The target is a bacterial HicA family toxin from a type II toxin-antitoxin system.

Target sequence: MSPALSSLKPMEVIGVLQKLGFIEMRQSGSHKIFRHSENKRIIPVPIHGHRDIKKGTLHSIIKQSGVTRDEFIALLKR

Starting nanobody (VHH), numbered sequentially along the chain: EVQLVESGGGVVQPGGSLRLSCAASGFNSKWPFWYWYRQAAGIERELIAAIYGIGRTVYVDSVKGRFTISRDNSENTMYLQMNSLRAEDTGLYYCATKMVNPNGEFKMYWGQGTLVTVSS

All structures and outcomes here are computed, so gains and losses describe predicted interface quality that no experiment has checked.

The first variant, F33H/Y35R/E105T, gives a large predicted loss against the starting design. In the binder's CDR1, F33 originally rests on target G66 and V67, and Y35 hydrogen-bonds to target E71, while E105 in CDR3 only grazes target R41. The variant has no reliable pose. Arginine might seem a good partner for E71, but any benefit fails to show in this combination.

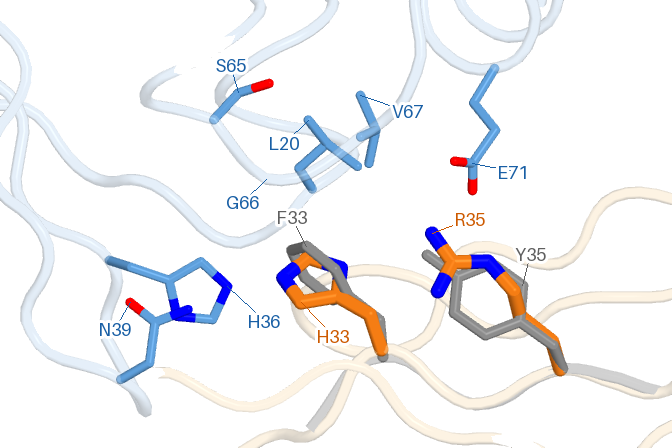
F33H and Y35R laid onto the earlier pose near target G66, V67 and E71, with old side chains gray, new ones orange and target residues blue. The close-ups each come from a single predicted structure, whose polar contacts are dashed; the text goes by what most predictions agree on, which may be fewer bonds.

F33G, alone on the starting design, also brings a large predicted loss. Glycine removes the ring that covers target G66 and V67, and the binder can no longer be placed with confidence. That packing probably matters, though glycine may also loosen CDR1.

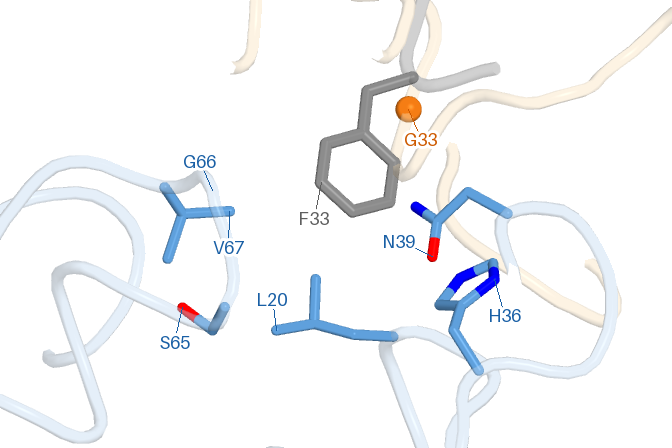
F33G beside target S65, G66 and V67.

With W31E/Y52I/G104P, the predicted loss is large. Binder Y52, in CDR2, lies against target L20, V67 and L75 and hydrogen-bonds to E71, a bond isoleucine cannot make. W31E puts an acid beside target E38, and proline could disturb the backbone hydrogen bond from binder G104 to target R41. Any of these could explain why no dependable complex emerges.

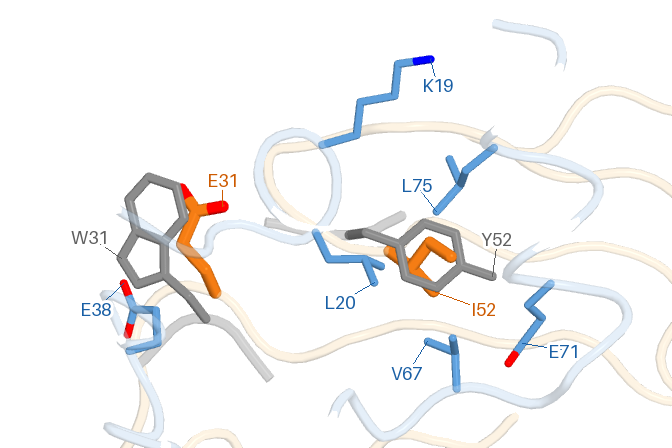
Y52I and W31E with target L20, E38, E71 and L75.

Y35R/Y52L/F106G leads to a steep predicted loss. It replaces the tyrosines that bond to target E71 and removes the CDR3 ring lying on target R41, S65 and G66. The resulting pose is uncertain, and the effects cannot be separated.

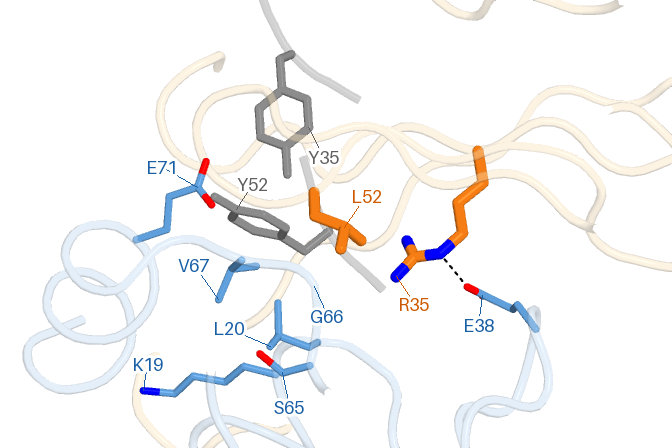
Y52L and Y35R near target L20, V67 and E71.

For K30R/Y52P/E105R, the result is another large predicted loss, with no trustworthy pose. In the starting design, binder K30 touches target E38, and binder E105 hardly reaches target R41. Y52P is a plausible cause, since it removes a well-packed ring and constrains the backbone, but it is not tested alone.

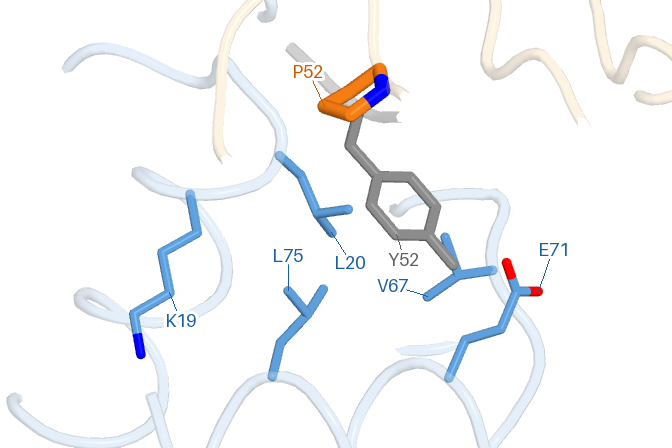
Y52P laid onto the earlier pose, facing target L20, V67, E71 and L75.

W31T/Y35V/Y52H likewise produces a large predicted loss. A smaller residue replaces the tryptophan against target E38, and the hydroxyls that reach target E71 disappear. Valine has no polar group and histidine may be too short to stand in, although the modelled placement is too doubtful to confirm this.

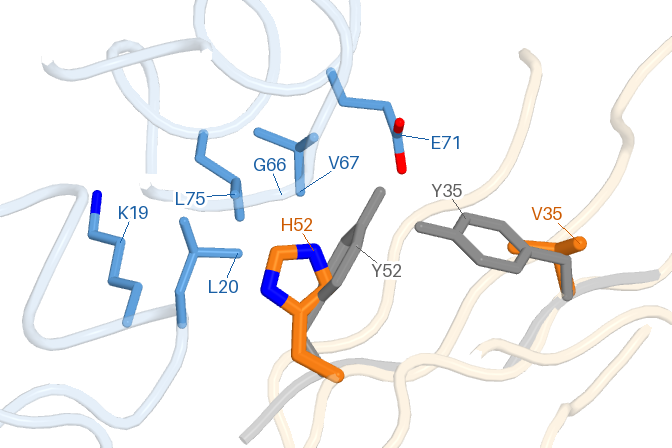
Y52H and Y35V laid onto the earlier pose around target V67, E71 and L75.

W31I/R56W/G104Y leaves the prediction essentially unchanged, so the starting design stays. Binder I31 has no steady hold on target E38. In CDR2, W56 gives up arginine's hydrogen bond to the target R78 backbone, but removes a positive charge near target K19 and packs along K19, L75 and R78. Binder I54 also meets K19. Binder Y104 keeps the backbone bond to target R41, which therefore does not require glycine. The substitutions may be individually neutral or may offset one another.

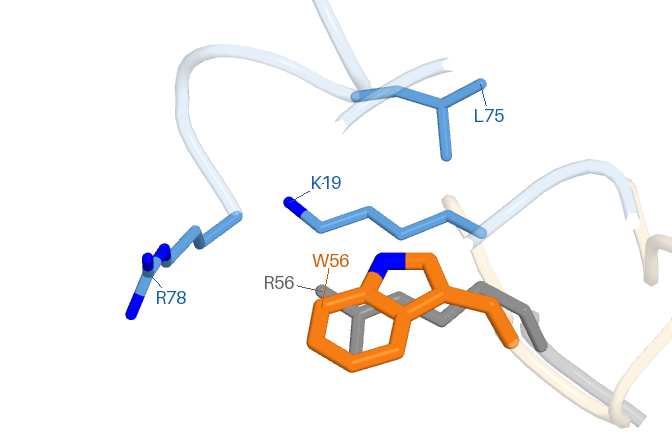
R56W alongside target K19, L75 and R78.

W31R yields a predicted gain and becomes the best design so far. Where tryptophan simply leans on target E38, R31 forms a backbone hydrogen bond to it, and binder S29 and the K30 backbone bond to it as well. Elsewhere, binder I54 reaches target K19 and binder F33 slips off target G66. Positive charge suits an acidic neighbour, but no salt bridge appears, so the gain may come from a better-seated loop.

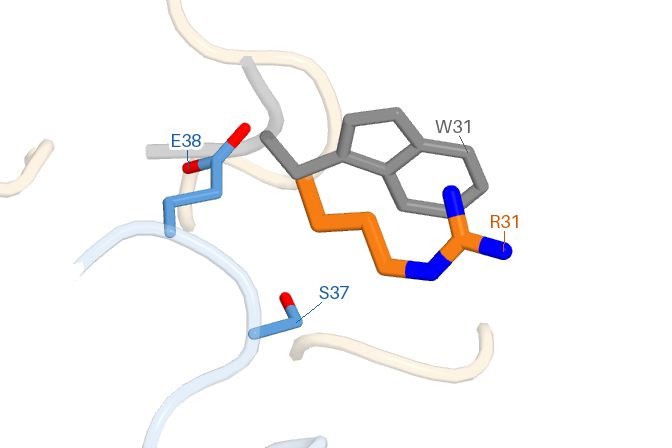
W31R next to target S37 and E38.

Adding F33Y to the W31R design makes no appreciable predicted difference, and the variant is not kept. The ring still contacts target L20 and V67, now touches G66, and hydrogen-bonds to the S65 backbone. Binder V100 meanwhile loses contact with target H36, which may cancel the benefit.

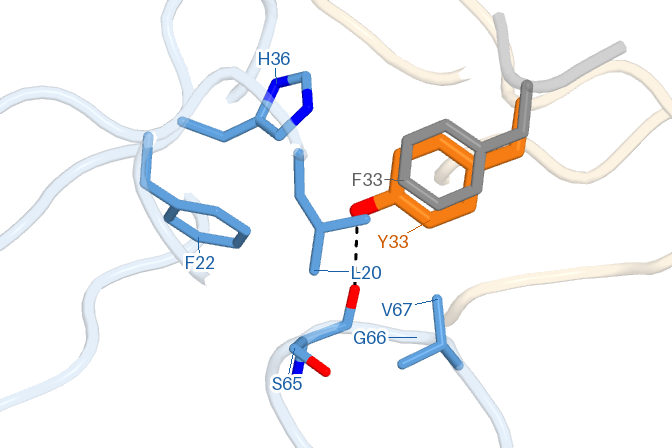
F33Y among target L20, S65, G66 and V67.

A large predicted loss follows from Y35F/R56K/F106R on the W31R design. Phenylalanine lacks the hydroxyl that bonds to target E71, lysine retains the positive charge near target K19, and arginine replaces a ring seated on target H36, S65 and G66. Without a credible pose, the blame cannot be divided.

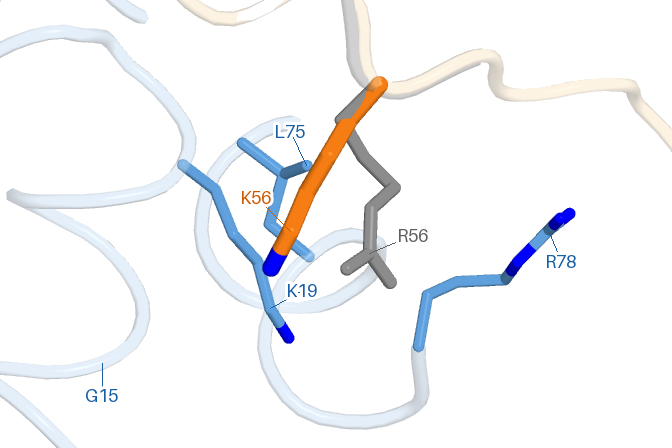
R56K laid onto the earlier pose near target K19, L75 and R78.

F106I by itself causes a large predicted loss relative to the best design so far. Isoleucine is still hydrophobic, yet the binder finds no convincing position. The surface formed by target H36, S65 and G66 seems to need the reach or flat face of a ring.

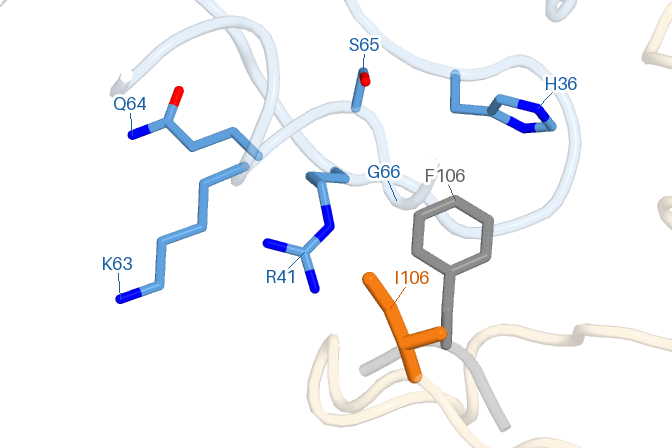
F106I near target H36, R41, S65 and G66.

At the same position, F106D ends in a large predicted loss too, with the pose unresolved. Aspartate is short and costly to bury where phenylalanine covers target S65 and G66. Since isoleucine also fails, the missing ring is a simpler explanation than charge alone.

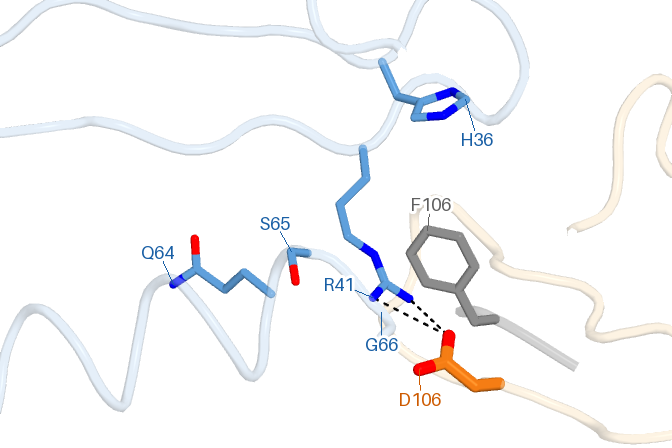
F106D near target H36, R41, S65 and G66.

F33Y/I54T/V100L delivers a predicted gain and is carried forward with W31R. Binder Y33 again bonds to the target S65 backbone. T54 keeps isoleucine's contact with target K19 and adds a hydrogen bond to its backbone, while L100 in CDR3 touches target N39 and R41 instead of H36 and N39. Binder L47 and V58 pick up target E71 and A74 respectively, and binder S29 loses its bond to target E38. As F33Y alone is neutral, the gain presumably needs at least one of the other substitutions.

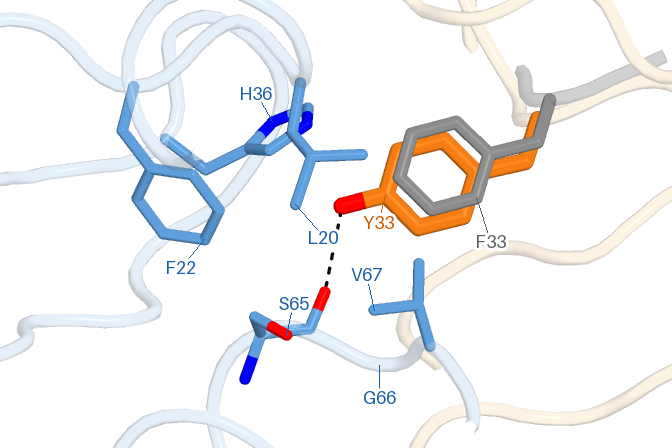
F33Y with target L20, H36, S65, G66 and V67.

From R31S/R56F/V58L comes a further predicted gain, making this the best design so far. Binder R56 bonds to the target R78 backbone but sits close to the like charges of K19 and R78. F56 instead lies against these residues and target L75, plausibly using their hydrocarbon stretches without repulsion. Binder L58 covers target A74 and L75, as valine does. S31 only brushes target E38, but binder P32 now meets H36 and E38, and binder Y33 reaches H36. Binder L47 and T54 lose their packing on target E71 and K19. No substitution can be credited individually.

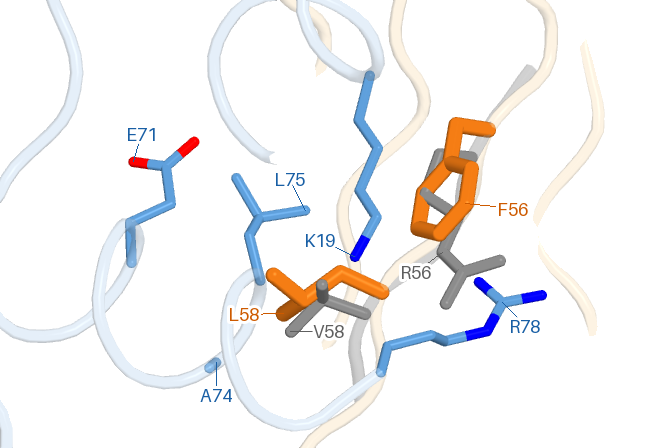
R56F and V58L beside target K19, A74, L75 and R78.

Built on that design, Y52D/T54E/F106L shows a large predicted loss and no reliable pose. Aspartate puts negative charge where tyrosine bonds to target E71 and covers L20 and L75. Glutamate replaces the threonine bonded to the target K19 backbone, and leucine removes the ring over target S65 and G66. Each could contribute.

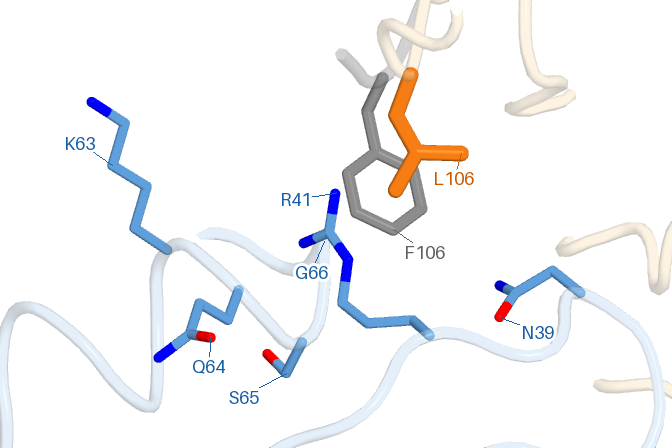
F106L laid onto the earlier pose near target R41, S65 and G66.

Y33F/Y52A/L100V results in a large predicted loss, and its placement is uncertain. Y33F drops the hydroxyl bonded to target S65, and L100V shortens the side chain against target N39 and R41. Both restore residues tolerated earlier, so suspicion falls mainly on Y52A, which strips the ring from target L20 and L75 and the hydroxyl from E71.

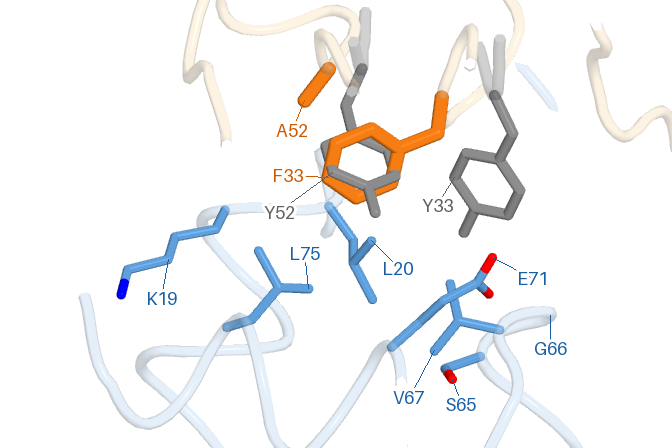
Y33F and Y52A with target L20, S65, V67, E71 and L75.

The best design overall carries W31S/F33Y/I54T/R56F/V58L/V100L, a large predicted gain over the start, with a confidently modelled interface.

Final sequence: EVQLVESGGGVVQPGGSLRLSCAASGFNSKSPYWYWYRQAAGIERELIAAIYGTGFTLYVDSVKGRFTISRDNSENTMYLQMNSLRAEDTGLYYCATKMLNPNGEFKMYWGQGTLVTVSS

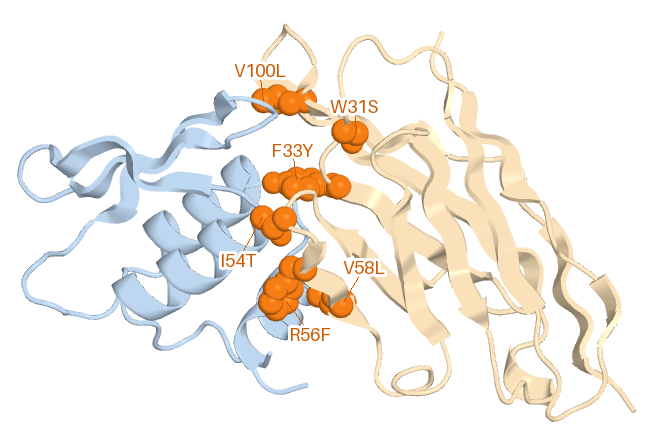
The whole final complex, with the target pale blue, the binder pale orange and side chains that differ from the start as orange spheres.

Against this target, the predictions favor aromatic residues at binder positions 33, 35, 52 and 106. Single substitutions support phenylalanine or tyrosine at 33, over target L20 and V67, and phenylalanine at 106, over target S65 and G66. Tyrosines at 35 and 52 hydrogen-bond to target E71. Every variant replacing either shows a large predicted loss, though always alongside other substitutions.

Around this core, the favored design has hydrophobic F56 and L58 along target K19, A74, L75 and R78, and L100 against target N39 and R41. Its hydrogen bonds often involve backbone: binder Y33, T54 and K98 reach the main chain of target S65, K19 and G66, while the backbones of binder T57 and G104 bond to target R78 and R41. Binder position 31 accepts quite varied side chains.

The predictions argue against replacing the core rings with small, aliphatic or charged residues. More tentatively, they disfavor a positive charge at binder position 56, beside target K19 and R78.